A binder for this bacterial VOC family protein faces a site built largely from strands and loops and rich in methionine. These flexible, nonpolar side chains offer little scope for strong hydrogen bonds, and they lie among polar groups that are costly to bury without a partner. The problem was to fit a nanobody (VHH) to this mixed surface. All structures and outcomes described here were computed, and none was measured in an assay.

Target sequence: MTKLNTYLNFAGNTEEAFNFYKSVFGGELTPIVRFKDMPMEGVKIPKEDENKVMHVGLPIGNDQMLMATDTLESLGQKLVQGNNVYISVHPNIFKV

Starting nanobody: EVQLVESGGGLVQAGGSLRLSCVASGIDISFKLLAWYRQPPGNERDWVATILADMTYYADSVKGRFTVSRDNAKNTLYLQMNSLEPEDTATYYCWDVQYNIWGQGTLVTVSS

A model of the two together, with the target as the first chain:
Amino acid sequence: MTKLNTYLNFAGNTEEAFNFYKSVFGGELTPIVRFKDMPMEGVKIPKEDENKVMHVGLPIGNDQMLMATDTLESLGQKLVQGNNVYISVHPNIFKV
Amino acid sequence: EVQLVESGGGLVQAGGSLRLSCVASGIDISFKLLAWYRQPPGNERDWVATILADMTYYADSVKGRFTVSRDNAKNTLYLQMNSLEPEDTATYYCWDVQYNIWGQGTLVTVSS
């Protein structure tokens, strides 16, 4: 069966969003990797960005994963929000 | 069981090229945070490159010479190494950063 994994980009609120998703879907976030947690020699991460989320995931059942990163404008990355994608999710988990 | 297995190392003359592969099993590596590290003989592991979704990052010592990429259909991470120098001699490892899973490494020897 085909599985769908979703990768999201945020402007700095990935952690808040994924804690909310966890409250809806249950389960546990994967270990959060922040930009400061992965030193990259020669890549300058400004201090205001060091605690932003480089990568996080949340398993949401049926071998499917939500994933995300915080977009860093300081590195020239730009977040463009559009209206051409909508995702409807129907959780069927009624636990804690 | 999650495993990462590197291959493609070998002996190459300075100025040459190699492509390393890291095949994953037990996890889907699509868009995930993965990295290449290398350990020169008698030294500590050094960061080489990182890939995350569609973004890539490189150490200054390899910029313009090395390219990290992934083939989601083959569940494989690649490191294309061009213009190799003797200083690139090392055992190369791939790393799943979130789960702290390392491959066993593949040796690259660059001769002058």

Numbering runs sequentially along each chain rather than following an antibody scheme. Mutations always refer to the binder, and each trial was made from, and compared with, the best design so far.

## Trial 1: A59N and Q98K

A59 in CDR2 only grazed target E41, whereas Q98 in CDR3 hydrogen-bonded to target T30 and the P31 backbone and lay against V33 and H55. With A59N and Q98K, the design ranked far lower. No reliable pose emerged. Lysine cannot accept hydrogen bonds as glutamine does and may have brought an unpaired charge, although its effect was not isolated.

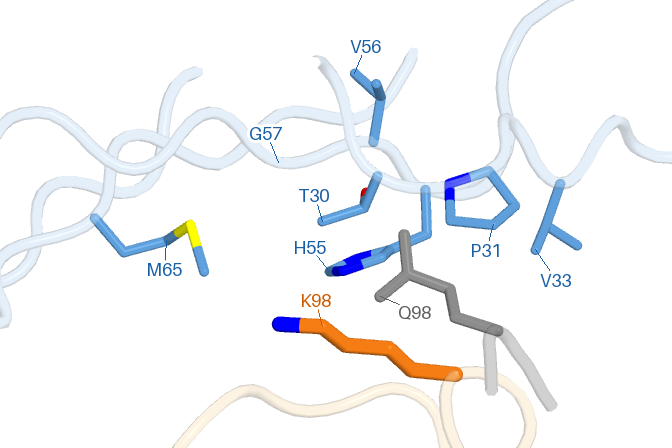
Q98K near target T30, P31, V33 and H55, with the old side chain gray, the new one orange and target residues blue. Only one of the repeated predictions is pictured each time, with dashes for its possible hydrogen bonds; some don't hold up in repeat predictions, and the text doesn't count them.

## Trial 2: L52I and Y57R

In CDR2, L52 rested on target M54 and H55, while Y57 covered target M40 and M54 and hydrogen-bonded to Q77. L52I with Y57R greatly reduced predicted binding. Isoleucine kept the leucine's partners and added target Y7, but arginine merely brushed Q77, and several contacts elsewhere disappeared. Uncovering the methionines was a plausible cause.

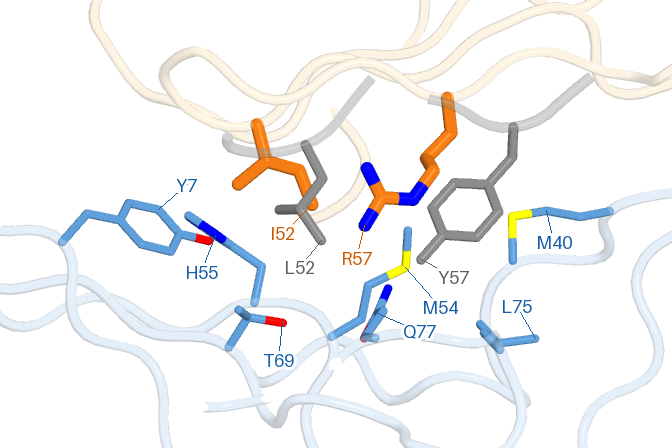
Y57R and L52I with target Y7, M40, M54, H55 and Q77.

## Trial 3: T50V, L52Y and Q98W

T50V altered a CDR2 contact with target M38, L52Y enlarged the residue on target M54 and H55, and Q98W replaced the amide bonded to target T30 and P31. The combination was expected to hurt badly. The complex could not be placed with confidence; two new aromatic side chains may have crowded the interface.

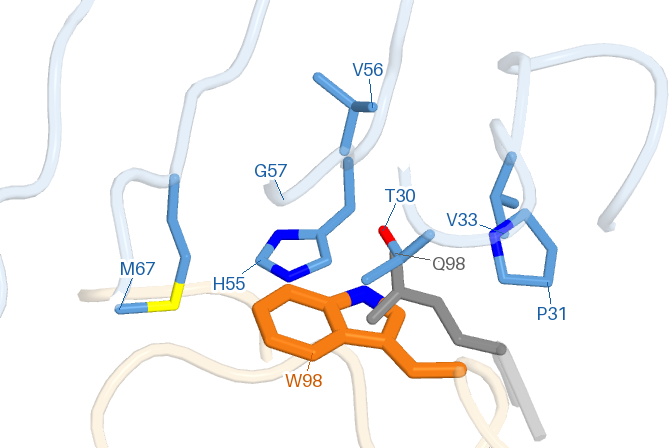
Q98W laid onto the earlier design's pose, near target T30, P31, V33 and H55.

## Trial 4: L52W and V97M

L52W again changed the residue on target M54 and H55, while V97M lengthened a CDR3 side chain touching target V33 and M38. This design ranked lower. Tryptophan reached target F35, T69 and Q77 and bonded to the M54 backbone, and methionine traded M38 for D37. However, the pose shifted, and binder L33 lost target V33 and H55. The added bulk apparently displaced existing contacts.

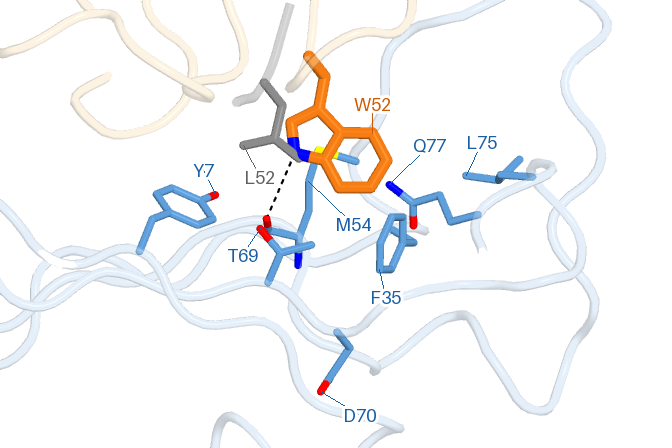
L52W among target F35, M54, T69 and Q77.

## Trial 5: S30D, L52Y and Y57D

S30 in CDR1 lay just within reach of target M67, and binder L52 and Y57 shared target M54. Predicted binding fell sharply with S30D, L52Y and Y57D. No dependable pose was available to explain why, but aspartate would be a poor cover for the methionines beneath binder position 57.

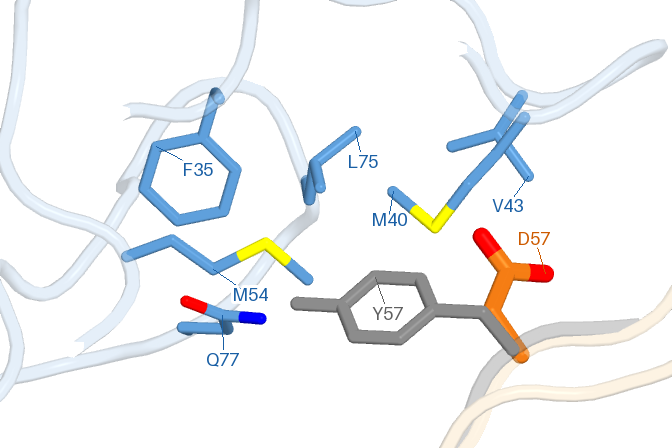
Y57D laid onto the earlier design's pose, near target M40, M54 and Q77.

## Trial 6: M55Q and Y57S

M55Q made the CDR2 contact with target T69 more polar, and Y57S removed the ring over target M40 and M54. The pair ranked much lower. The binding mode became uncertain, perhaps because CDR2 had surrendered too much nonpolar surface.

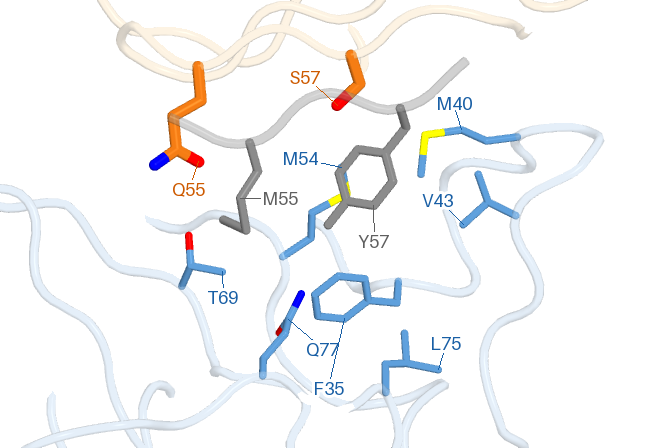
Y57S and M55Q near target M40, M54, T69 and Q77.

## Trial 7: D28T, L33E and L52N

In CDR1, D28 grazed target N5 and L33 sat on target V33, M54 and H55; binder L52 shared the last two. D28T, L33E and L52N left predicted binding essentially unchanged and were not retained. Threonine made no steady contact, glutamate kept the leucine's partners, and asparagine hydrogen-bonded to target T69 and the M54 backbone. Polar groups seemed tolerable here when they preserved packing or found partners.

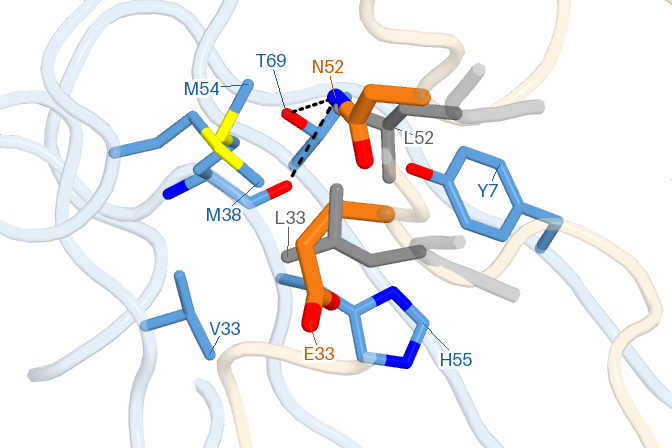
L33E and L52N with target V33, M54, H55 and T69.

## Trial 8: F31Y, A59N and Y99N

F31Y modified the CDR1 ring on target Y7, A59N the slight contact with target E41, and Y99N the CDR3 ring on target T30 and P31. Together they were expected to hurt. Tyrosine added target M67 and N59 bonded to the target E41 backbone, but N99 held no steady contact and binder Q98 lost its hydrogen bonds. Loosening of CDR3 probably outweighed the gains.

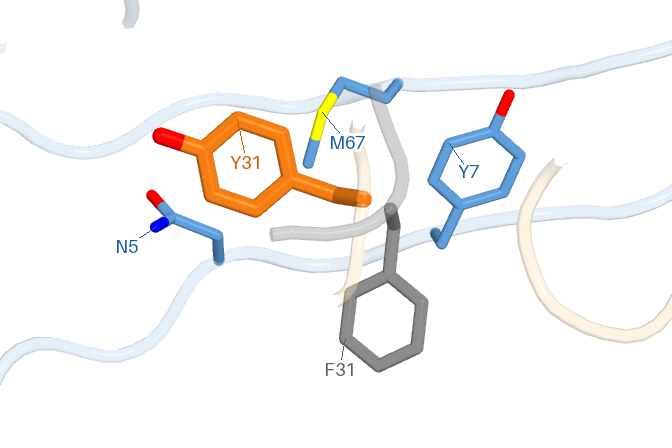
F31Y beside target N5, Y7 and M67.

## Trial 9: F31D, Y57F and V97M

F31D replaced the ring on target Y7, Y57F removed the hydroxyl at the position bonded to target Q77, and V97M altered the contact with target V33 and M38. The design ranked far below the best so far. It had no trustworthy pose. Exchanging a ring for a carboxylate was the most drastic change, but blame could not be assigned.

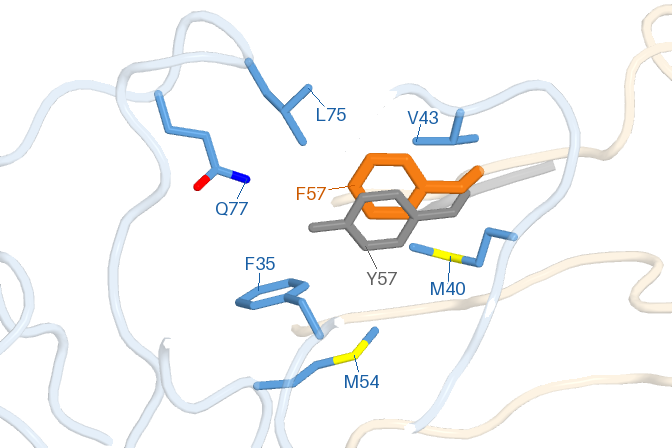
Y57F near target M40, M54 and Q77.

## Trial 10: Y57L and Q98T

Y57L and Q98T shortened two hydrogen-bonding residues, the first spanning target M40, M54 and Q77, the second target T30, P31, V33 and H55. Predicted binding improved, and both mutations were carried forward. Leucine touched only M40 and threonine only P31. These sparser contacts did not explain the gain, though they suggested that the lost hydrogen bonds were dispensable.

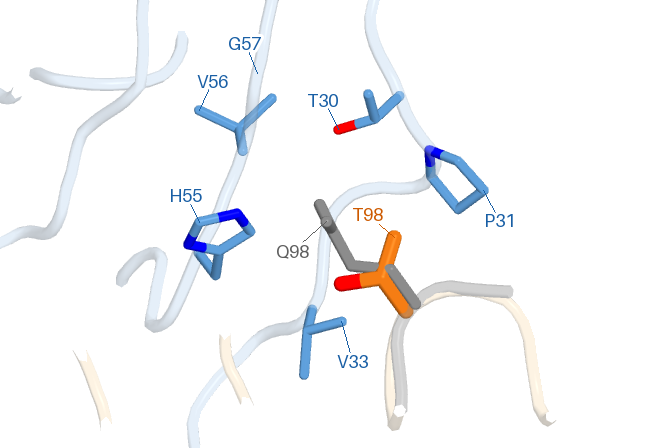
Q98T near target T30, P31, V33 and H55.

## Trial 11: F31L, L57M and T98N

Binder F31, L57 and T98 rested on target Y7, M40 and P31, respectively. With F31L, L57M and T98N, the design ranked lower. Leucine kept Y7 and added target M67, methionine kept M40, and asparagine hydrogen-bonded to target H55 and the P31 backbone. The contacts offered no clear cause, and extra hydrogen bonds evidently did not guarantee a higher rank.

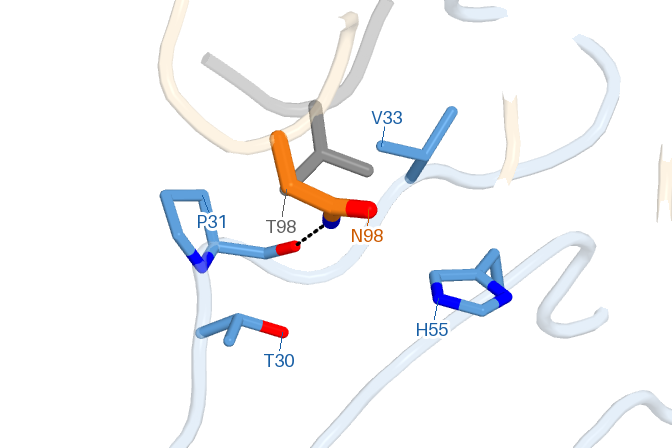
T98N with target T30, P31, V33 and H55.

## Trial 12: D28N, F31W and K32L

D28N, F31W and K32L changed CDR1 residues that grazed target N5, lay on target Y7 and touched target M67, respectively. The set was expected to help and entered the best design so far. Tryptophan hydrogen-bonded to target N5, packed against D63 and M65, and bonded through its backbone to H55. Binder N28 and L32 made only marginal contacts. The indole, combining a broad face with a hydrogen-bond donor, plausibly contributed, although removing two charges may also have mattered.

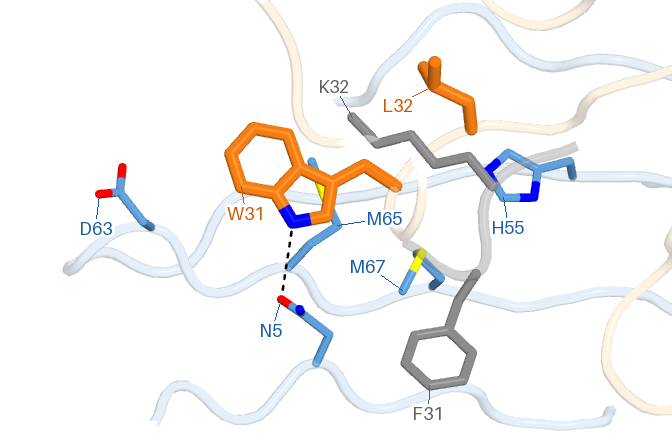
F31W and K32L, with the old binder laid onto the new pose, near target N5, H55, D63, M65 and M67.

## Trial 13: L33S, A53I and L57S

L33S shortened the residue on target V33, M54 and H55, A53I enlarged the CDR2 contact with target Y7, and L57S replaced the cover on target M40. Predicted binding was much reduced. Isoleucine still met Y7, but S33 only skimmed H55, S57 had no steady partner, and framework W47 lost target E41 and V43. The serines were probably too short to maintain packing.

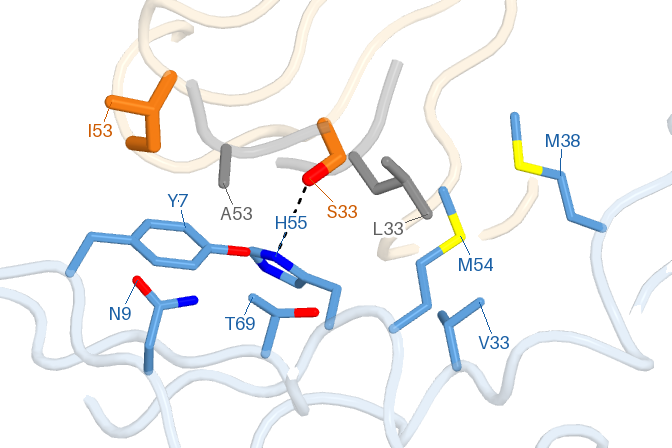
L33S and A53I near target Y7, V33, M54 and H55.

## Trial 14: S30M and L52I

By this point binder S30 hydrogen-bonded to target N5, and L52 touched target F35 and M54. S30M with L52I ranked about the same, so neither was kept. Methionine packed on target N5 and M67 without the hydrogen bond, and isoleucine exchanged F35 for T69. Gains and losses may have balanced.

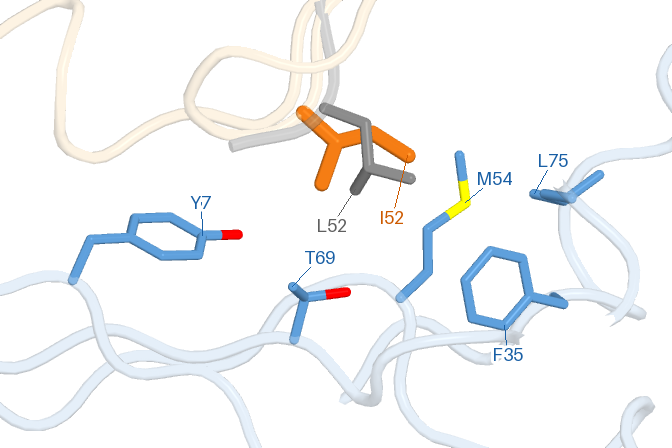
L52I among target F35, M54 and T69.

## Trial 15: W31S, L33N and V97N

W31S removed the indole at target N5, D63 and M65, while L33N and V97N made polar the two residues flanking target V33. A large drop in predicted binding followed. No convincing pose remained, consistent with the loss of nonpolar surface from CDR1 and CDR3 together.

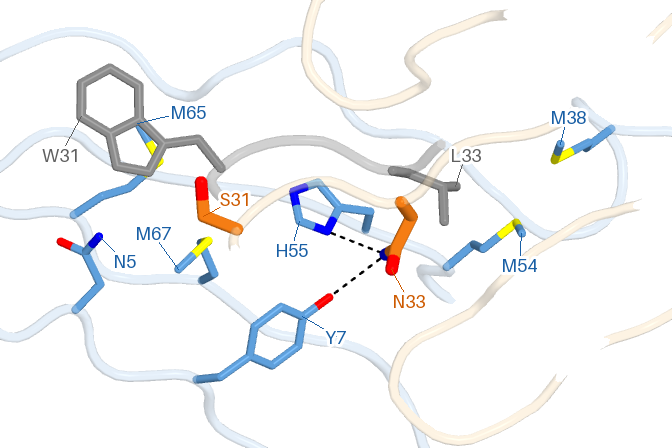
W31S and L33N near target N5, M54, H55 and M65.

## Trial 16: L52I, A53G and N100D

L52I changed the contact with target F35 and M54, A53G removed the methyl against target Y7, and N100D altered a CDR3 residue with no steady partner. The design ranked higher, and all three were retained. Isoleucine met target M54 and T69, the glycine backbone hydrogen-bonded to Y7, and aspartate stayed unengaged. Since L52I had brought no gain alongside S30M, a closer backbone approach allowed by glycine was an attractive, unproven explanation.

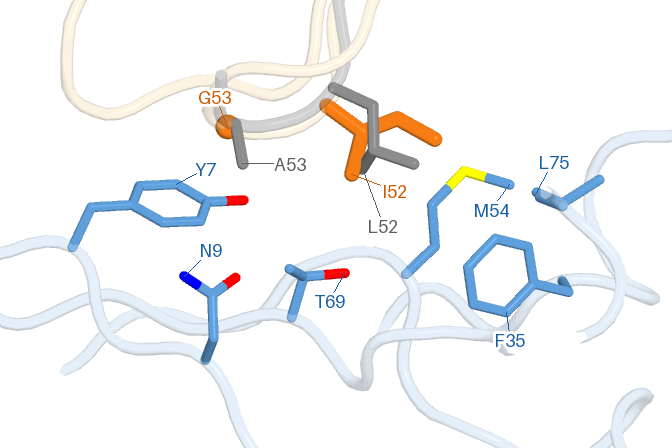
L52I and A53G with target Y7, F35, M54 and T69.

## The final design and what the site favors

The best design overall came from trial 16 and carried D28N, F31W, K32L, L52I, A53G, Y57L, Q98T and N100D. It ranked far above the start, with a confidently predicted interface.

Final nanobody: EVQLVESGGGLVQAGGSLRLSCVASGINISWLLLAWYRQPPGNERDWVATIIGDMTLYADSVKGRFTVSRDNAKNTLYLQMNSLEPEDTATYYCWDVTYDIWGQGTLVTVSS

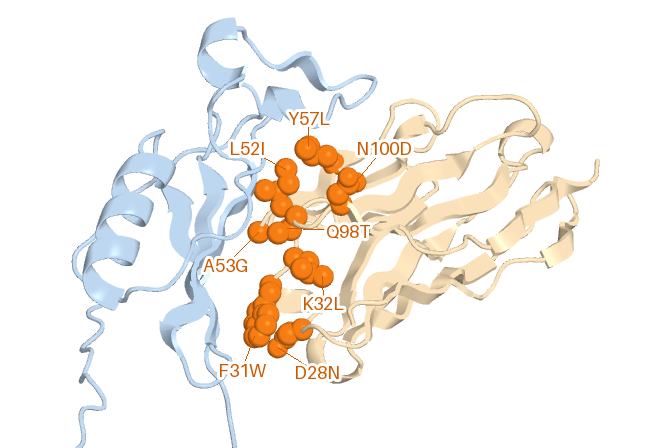
The final complex, with the target pale blue, the binder pale orange and side chains that differ from the start as orange spheres.

The predictions favored nonpolar cover for the target's methionines: binder W47, T50 and V97 at M38, W47 and L57 at M40, and L33 and I52 at M54. They also favored binder W31 against target M65, hydrogen bonds from S30 and W31 to target N5, and glycine at 53 beside target Y7. In CDR3, a compact threonine at 98 and an aromatic ring at 99 suited the region around target P31.

Binder positions 33 and 52 tolerated polar residues that kept their packing or found hydrogen bonds. The predictions disfavored designs with aromatic bulk at 52, charge or serine at 57, lysine or tryptophan at 98, or small polar residues at 31 and 33. Because every trial combined mutations, these preferences remain inferences, but well-fitted packing generally served predicted binding better than accumulating hydrogen bonds.